# Side-chain requirements of a minibinder against YbeY

The binder covers a mixed surface on the endoribonuclease YbeY from Candidatus Purcelliella pentastirinorum. Helical residues form one side of the site, while strands and loops supply the rest, placing aliphatic and aromatic side chains beside polar and charged ones. No design described here has been made or assayed, and both the structures and the effects on binding are computed.

Target sequence: MNKIILNIKFYIDYPSWFPCKDILKFWLNTIFEKYSKRIIKITLCIVNKSISRELNKLWRNKDNPTNVLTFPFVIPVFKILPIYSDIIVCSELIKNESLLLKQSVKNYWAYIIVHSSLHLMGYNHNNFKSARKMKKVEKYFLNLLNL

Starting binder sequence: SEYDLRIILDIQIRRFIRFLEQLGENEEIIERAEQLQKKSDDGDFDIEKMSRNFLDIFEEFKKKNPDDDSDDSSELKKYYKKLQKFLKILKRHK

The two are predicted to dock like this:
Amino acid sequence: MNKIILNIKFYIDYPSWFPCKDILKFWLNTIFEKYSKRIIKITLCIVNKSISRELNKLWRNKDNPTNVLTFPFVIPVFKILPIYSDIIVCSELIKNESLLLKQSVKNYWAYIIVHSSLHLMGYNHNNFKSARKMKKVEKYFLNLLNL
Amino acid sequence: SEYDLRIILDIQIRRFIRFLEQLGENEEIIERAEQLQKKSDDGDFDIEKMSRNFLDIFEEFKKKNPDDDSDDSSELKKYYKKLQKFLKILKRHK
């Protein structure tokens, strides 16, 4: 049974480098395998810099585009209902940042998905200890995905 | 830009539907919001009509779900506050 229901909404022209939905679904299933037995519905919205900036300003009070905005899981009142999350990704920044880091766009996408998923699970990097723990878990999942 | 606002509005309507589904008991409001989302997907609305309809749906939600003194740190309450901020911005674009 498929635990992750992934919906992808493009608000830009489809980038030729964009990973196929099956690969994204595989990554998310692997990452969330032990997180919950409930169905997790994720909407992935692909936006440009302008939309990323406006959403980042609205939700985080930061007037700049960002590579990813994640909205934490909201636990439904009825336990049988799926867990929902939205991930907003600025594809232009992901491509530009991958070039700066000399990583393939695919590998950097995988990092962004792992990083975003850990934030959805409640990981943070607010202090040295939590940042070290989060980074260790990031490396674990990237290795598991052969990335 | 007006194109950017349409996209942001489309995203916010979608998130509002998910918020309602997580609360439960708002089936009629969910149906109204889903009809608005469908028209947005079809491109049938201008931004002013979409904005007015979304504001009307949100006002109906507020009447059925009056504010209570719940934990401000809950993710639902945080989302609700951010939505109110967005709708104030939306009103000014008229």
């Amino acid at each position: 049974m498929n635990k992750i229901i992934l919906n992808i909404k493009f608000y830009i022209d489809y980038p030729s480098w964009f990973p196929c939905k099956d690969i994204l679904k595989f990554w998310l299933n692997t990452i969330f395998e032990k997180y919950s037995k409930r169905i997790i519905k994720i909407t992935l919205c692909i936006v440009n810099k302008s939309i990323s900036r406006e959403l980042n300003k609205l939700w985080r009070n930061k007037d700049n585009p960002t590579n990813v905005l994640t909205f934490p899981f909201v636990i439904p009142v009825f336990k049988i209902l799926p867990i929902y999350s939205d991930i907003i990704v600025c594809s232009e920044l992901i491509k530009n940042e991958s070039l700066l880091l000399k990583q393939s766009v695919k590998n950097y996408w995988a990092y962004i998905i792992v990083h975003s998923s850990l934030h959805l699970m409640g990981y943070n990097h607010n202090n040295f200890k939590s940042a070290r723990k989060m980074k260790k878990v990031e490396k674990y999942f990237l290795n598991l995905l052969n990335l | 830009s007006e194109y950017d606002l349409r996209i942001i509005l489309d995203i916010q309507i979608r998130r509002f539907i998910r918020f309602l589904e997580q609360l439960g008991e708002n089936e009629e409001i969910i149906e109204r919001a889903e009809q608005l989302q469908k028209k947005s997907d079809d491109g049938d609305f201008d931004i002013e009509k979409m904005s007015r309809n979304f504001l009307d749906i949100f006002e109906e939600f507020k009447k059925k779900n009056p504010d209570d003194d719940s934990d401000d740190s809950s993710e639902l309450k945080k989302y609700y506050k951010k939505l109110q901020k967005f709708l104030k911005i939306l009103k000014r674009h008229k």

The 94-residue binder meets this surface mainly through helices 1 and 4. All mutations are in the binder, and each mutant is compared with its parent, the best design up to that point.

## 1. R14E/R18E

In helix 1, Arg14 lies near the target's like-charged Lys9, while Arg18 hydrogen-bonds to target Thr43, packs against Tyr84 and forms a salt bridge with Asp86. Modeling suggests that the double mutant loses affinity, and it is not kept. Glu14 only grazes the target. Glu18 retains the Thr43 and Tyr84 contacts but places a negative charge beside Asp86, a plausible cost, although neither mutation is tested alone.

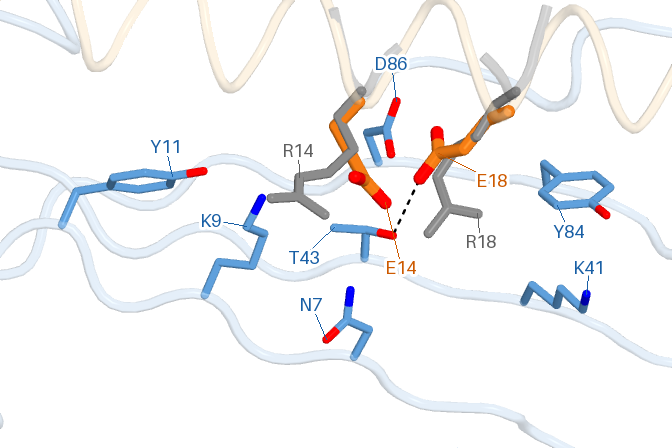
R14E/R18E near target Lys9, Thr43, Tyr84 and Asp86, with old side chains in gray, new ones in orange and target residues in blue. Dashes in these pictures mark polar contacts in a single prediction; some don't hold up in repeat predictions, and the text doesn't count them.

## 2. I8R/I11L

Also in helix 1, Ile8 packs against target Ile51, Glu54 and Leu55, and Ile11 against target Tyr11. The mutant's predicted hold on the target is far weaker, so the parent stands. No reliable binding pose emerges. A long, charged arginine may suit this largely hydrophobic patch poorly, but Leu11 could also contribute.

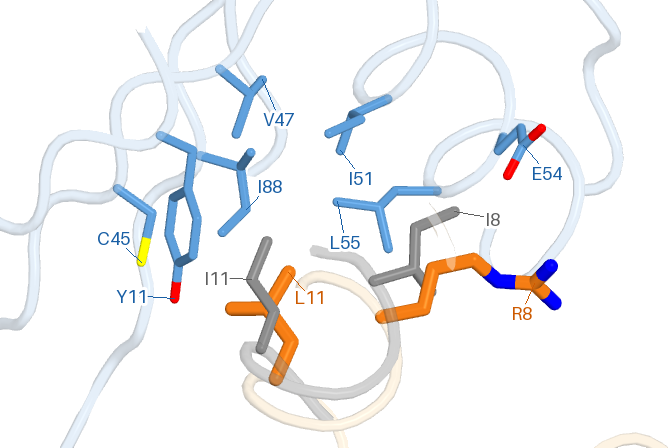
I8R/I11L with target Tyr11, Ile51, Glu54, Leu55 and Ile88.

## 3. I89L

Ile89, in helix 4, only brushes target Leu58. The modeled interaction is essentially unaffected, and the mutation is not adopted. Leu89 makes no persistent contact, which suggests a peripheral position.

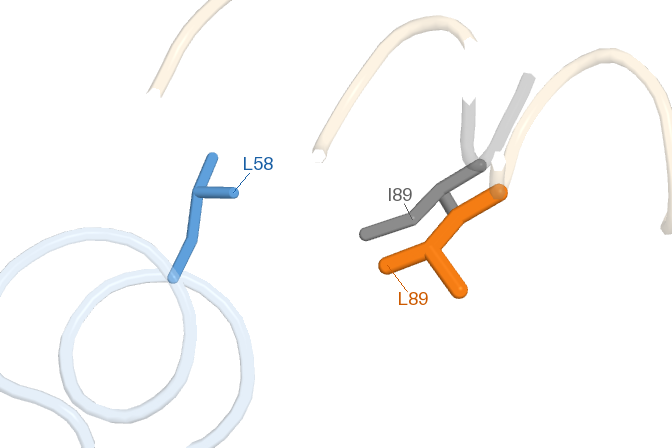
I89L beside target Leu58.

## 4. I8Y/K85V

Ile8 rests on the target's Ile51, Glu54 and Leu55, and Lys85 of helix 4 hydrogen-bonds to target Asn61. Modeling indicates a loss of affinity, and the parent is retained. The mutant cannot be placed with confidence. Tyrosine may be too bulky for position 8, and valine cannot form the lysine's side-chain hydrogen bond, but these effects are not separable.

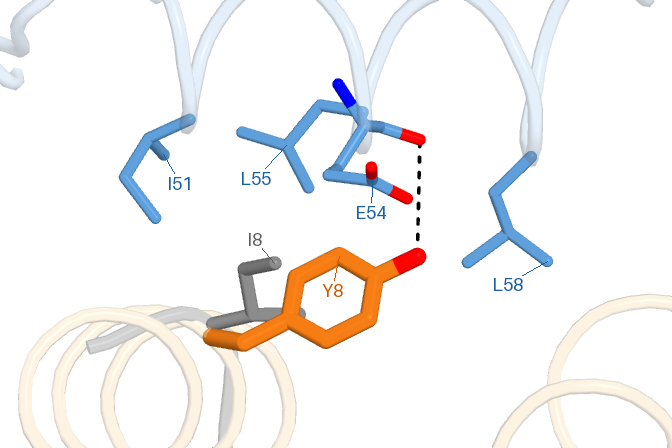
I8Y with target Ile51, Glu54, Leu55 and Leu58.

## 5. I8F/G24K

This mutant replaces Ile8, on the same helical patch, together with Gly24, a loop residue without lasting target contact. Its computed hold is much weaker, and it is discarded. The pose is again uncertain. Hydrophobicity alone may not suffice at position 8, although losing a flexible loop glycine could also matter.

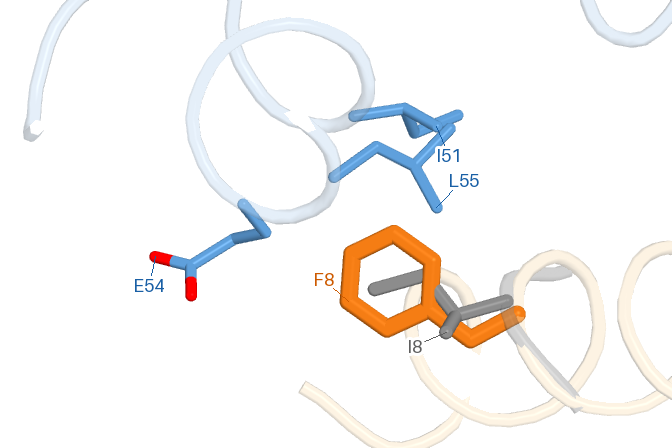
I8F with target Ile51, Glu54 and Leu55.

## 6. R15Y

Arg15 of helix 1 packs against target Trp59, Phe71 and Asp86, forming a salt bridge with the last. The predicted interaction benefits, and R15Y becomes the parent. Tyr15 keeps the Trp59 and Phe71 contacts and adds target Val74. An aromatic ring probably suits these nonpolar neighbors well enough to offset the loss of salt bridges to Asp86 from both position 15 and binder Arg18.

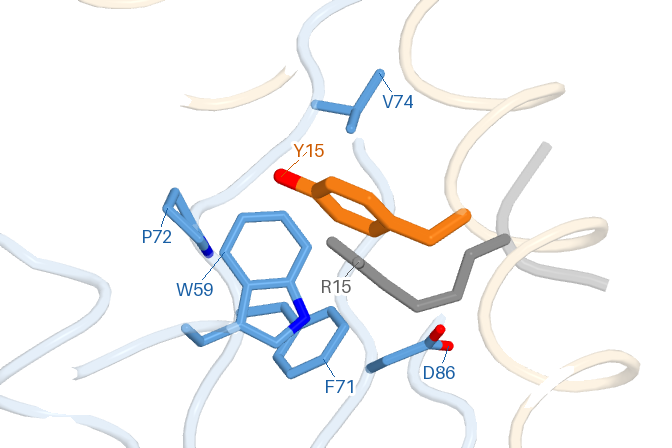
R15Y among target Trp59, Phe71, Val74 and Asp86.

## 7. I89E

In the new parent, Ile89 has no stable contact with the target. Modeling suggests that the mutant retains about the same affinity, and the parent stays. Glu89 likewise makes no steady contact, consistent with a position outside the interface.

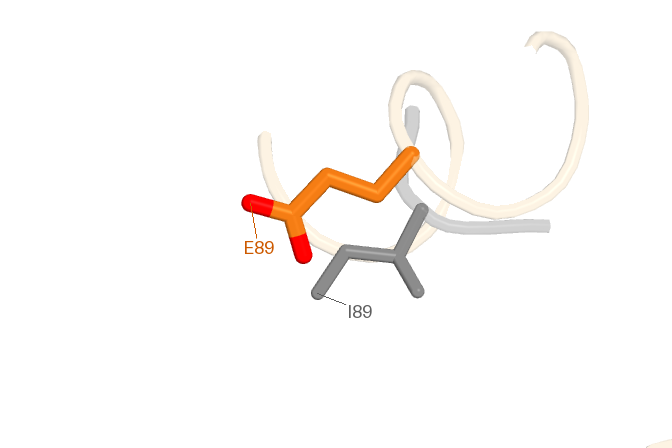
I89E, with no target residue near enough to be drawn.

## 8. Q22G/Y79V

Gln22 of helix 1 packs against the target loop at Val74 and Ile75, and Tyr79 of helix 4 against target Trp59. The predicted hold is about unchanged, and the pair is not carried forward. Gly22 and Val79 only skim the loop around Val74. Either both original side chains are dispensable or the two effects cancel.

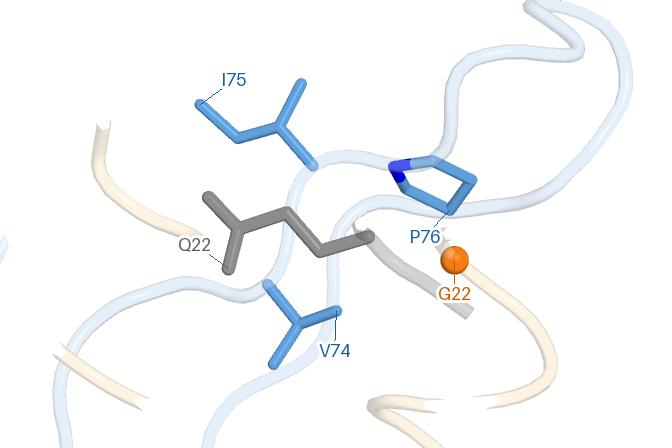
Q22G beside target Val74, Ile75 and Pro76.

## 9. E21L

Glu21, in helix 1, lightly touches target Pro76 and Val77. The computed interaction is largely unaffected, leaving the parent in place. Leu21 packs against target Pro76 and Leu81 and forms a backbone hydrogen bond with Val77. These added contacts do not explain the neutral result.

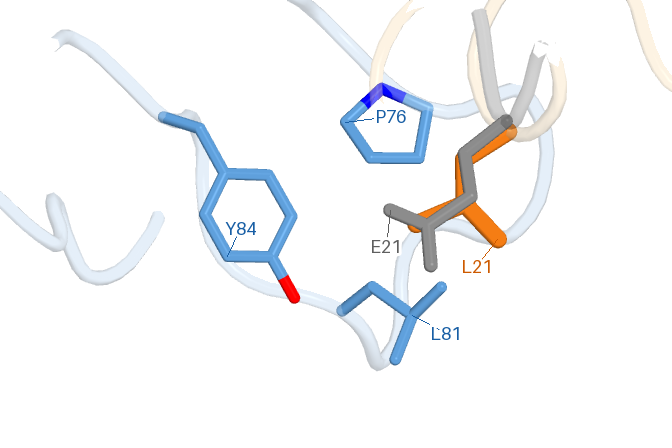
E21L with target Pro76, Leu81 and Tyr84.

## 10. I11V

Ile11 packs against target Tyr11 and Ile88. Modeling points to lower affinity for the mutant, which is set aside. Val11 makes only marginal contact with target Asp86 and Ile88. Being one carbon shorter, it probably leaves this hydrophobic space underfilled.

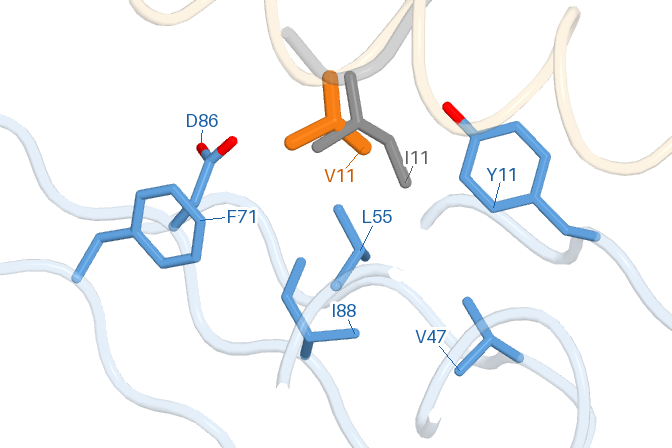
I11V with target Tyr11, Leu55, Phe71, Asp86 and Ile88.

## 11. Q12L/F61Y

Gln12 of helix 1 grazes target Leu55, Leu58, Trp59 and Phe71, whereas Phe61 of helix 3 has no steady target contact. The predicted hold is stronger, and both mutations pass into the parent. Leu12 packs against Trp59, while Tyr61 remains off the interface. Elsewhere, binder Asp4 gains a hydrogen bond to target Asn48. Leucine's match to its nonpolar surroundings is a plausible explanation, but neither mutation can be credited individually.

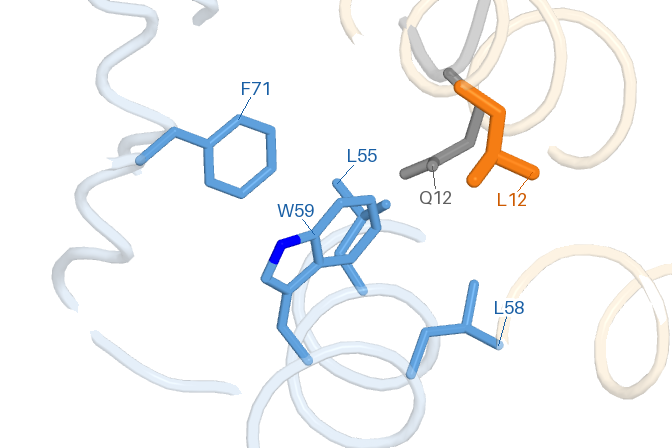
Q12L with target Leu55, Leu58, Trp59 and Phe71.

## 12. I8L

Ile8 now packs against target Ile51 and Glu54. The modeled interaction suffers greatly, and isoleucine is retained. Leu8 touches both residues as well as target Leu55, but binder Asp4 loses its bond to Asn48 and binder Ile11 trades target Ile88 for Tyr11. The different branching of leucine may shift how helix 1 sits. Together with the earlier mutants at this position, the result suggests a need for isoleucine's particular shape.

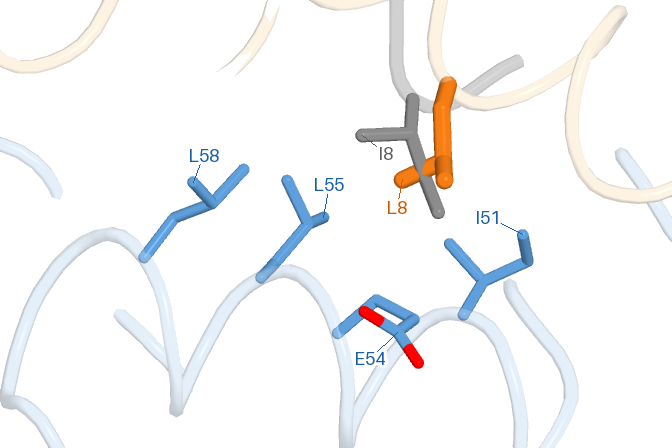
I8L with target Ile51, Glu54, Leu55 and Leu58.

## 13. Q22G

Gln22 packs against target Val74 and Ile75 and hydrogen-bonds to the backbone of Ile75 and Val77. Modeling suggests that the binder gains affinity, and Q22G joins the parent. Gly22 only brushes the loop from Val74 to Pro76 and Val77, while binder Ile11 regains target Tyr11. Removing the side chain may let helix 1 settle more favorably, though the contacts do not establish this. The neutral result of Q22G/Y79V could reflect a cost of Y79V or the different parent.

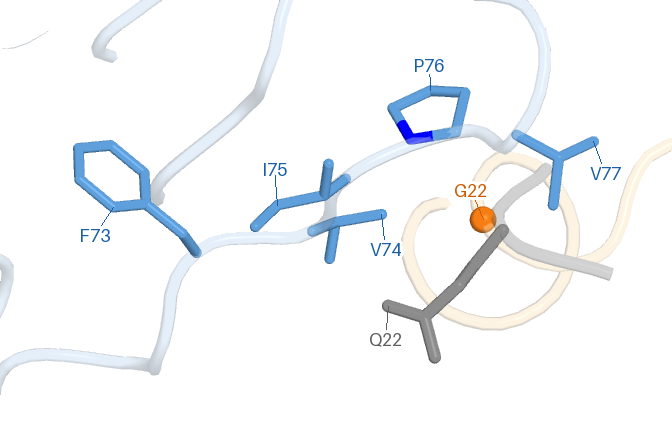
Q22G beside the target loop from Phe73 to Val77.

## 14. F19V/L23V

Neither Phe19 nor Leu23, both in helix 1, contacts the target consistently. The mutant's computed hold is weaker, and it is not kept. Val19 grazes target Val74 and Val23 stays clear, while the binder loses Leu12's packing on Trp59 and Arg14's salt bridge to Asp86. Two smaller side chains with lower helix propensity may weaken the binder's own support for helix 1.

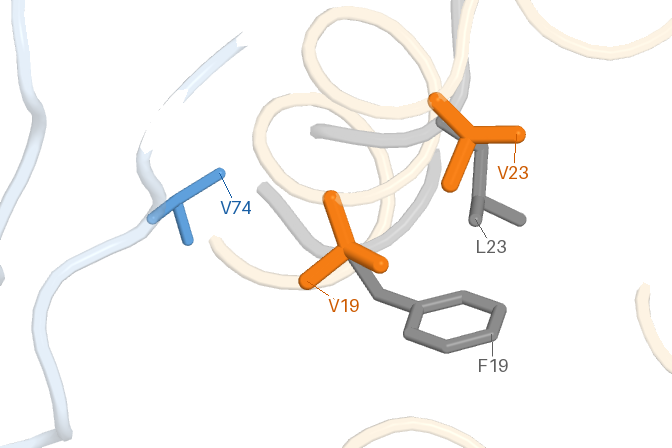
F19V/L23V near target Val74.

## 15. D4N

Asp4, near the start of helix 1, hydrogen-bonds to target Asn48 and Ser50 and packs against Ile51. The predicted interaction suffers severely, so aspartate stays. Asn4 retains Ser50 and Ile51 but loses Asn48, and binder Ile8 and Ile11 both lose hydrophobic contacts. The charged carboxylate probably accepts hydrogen bonds here better than an amide does, anchoring this end of the helix.

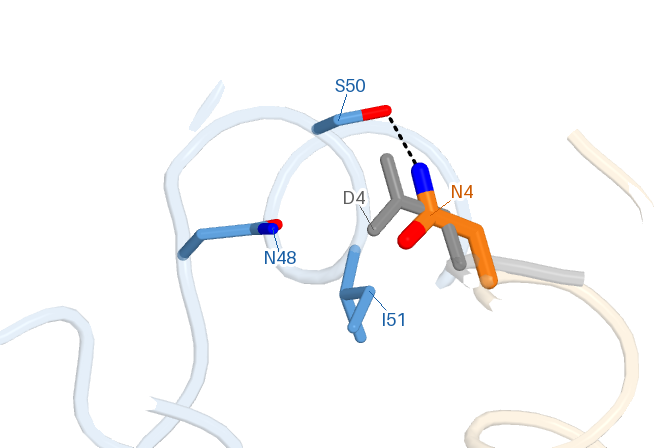
D4N with target Asn48, Ser50 and Ile51.

## 16. I7T

Ile7 of helix 1 packs against target Tyr11 and Ile51. Modeling indicates a large loss of affinity, and the parent is unchanged. Thr7 touches the same residues, but binder Ile8, Ile11 and Tyr15 lose their packing on target Ile51, Leu55 and Trp59, respectively. A smaller, polar side chain probably fills the site poorly and unsettles its neighbors.

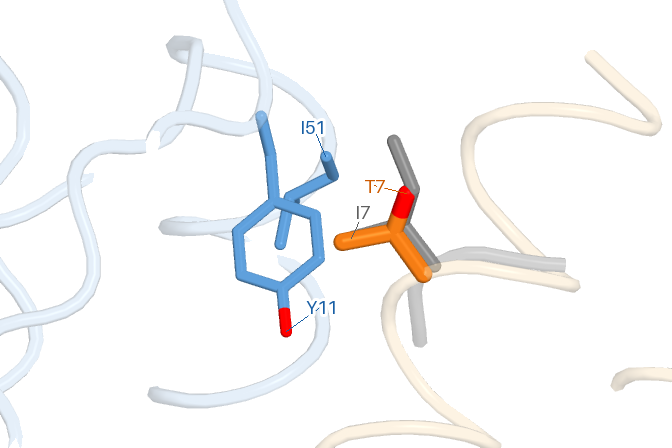
I7T with target Tyr11 and Ile51.

## The resulting design and the target's preferences

The best design carries Q12L/R15Y/Q22G/F61Y. It is predicted to bind far better than the starting binder, and its interface is modeled with confidence.

Final binder sequence: SEYDLRIILDILIRYFIRFLEGLGENEEIIERAEQLQKKSDDGDFDIEKMSRNFLDIFEEYKKKNPDDDSDDSSELKKYYKKLQKFLKILKRHK

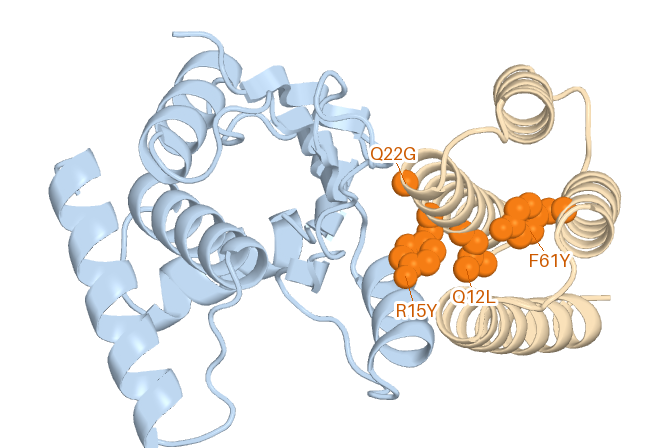
The final complex, with the target in pale blue, the binder in pale orange and side chains that differ from the start as orange spheres.

The predictions favor an interface carried by binder helix 1. Position 4 calls for aspartate, facing target Asn48 and Ser50. Positions 7, 8 and 11 favor isoleucine, together covering target Tyr11, Ile51, Leu55, Phe71 and Ile88. Target Trp59 is well served by tyrosine at position 15, with leucine at 12 supported only alongside F61Y. Arg14 and Arg18 both pair with target Asp86 in the final model, and glycine is favored over glutamine at 22, beside the target's Val74 loop. Helix 4 adds packing on target Leu58 and Trp59 through Lys82 and Lys85, while positions 21 and 89 tolerate the changes examined.

The same predictions argue against neutralizing Asp4, shortening Ile7 or Ile11, and replacing Ile8, even with leucine. They also disfavor making positions 14 and 18 both acidic, or shrinking Phe19 and Leu23 together, although those two make no steady contact with the target.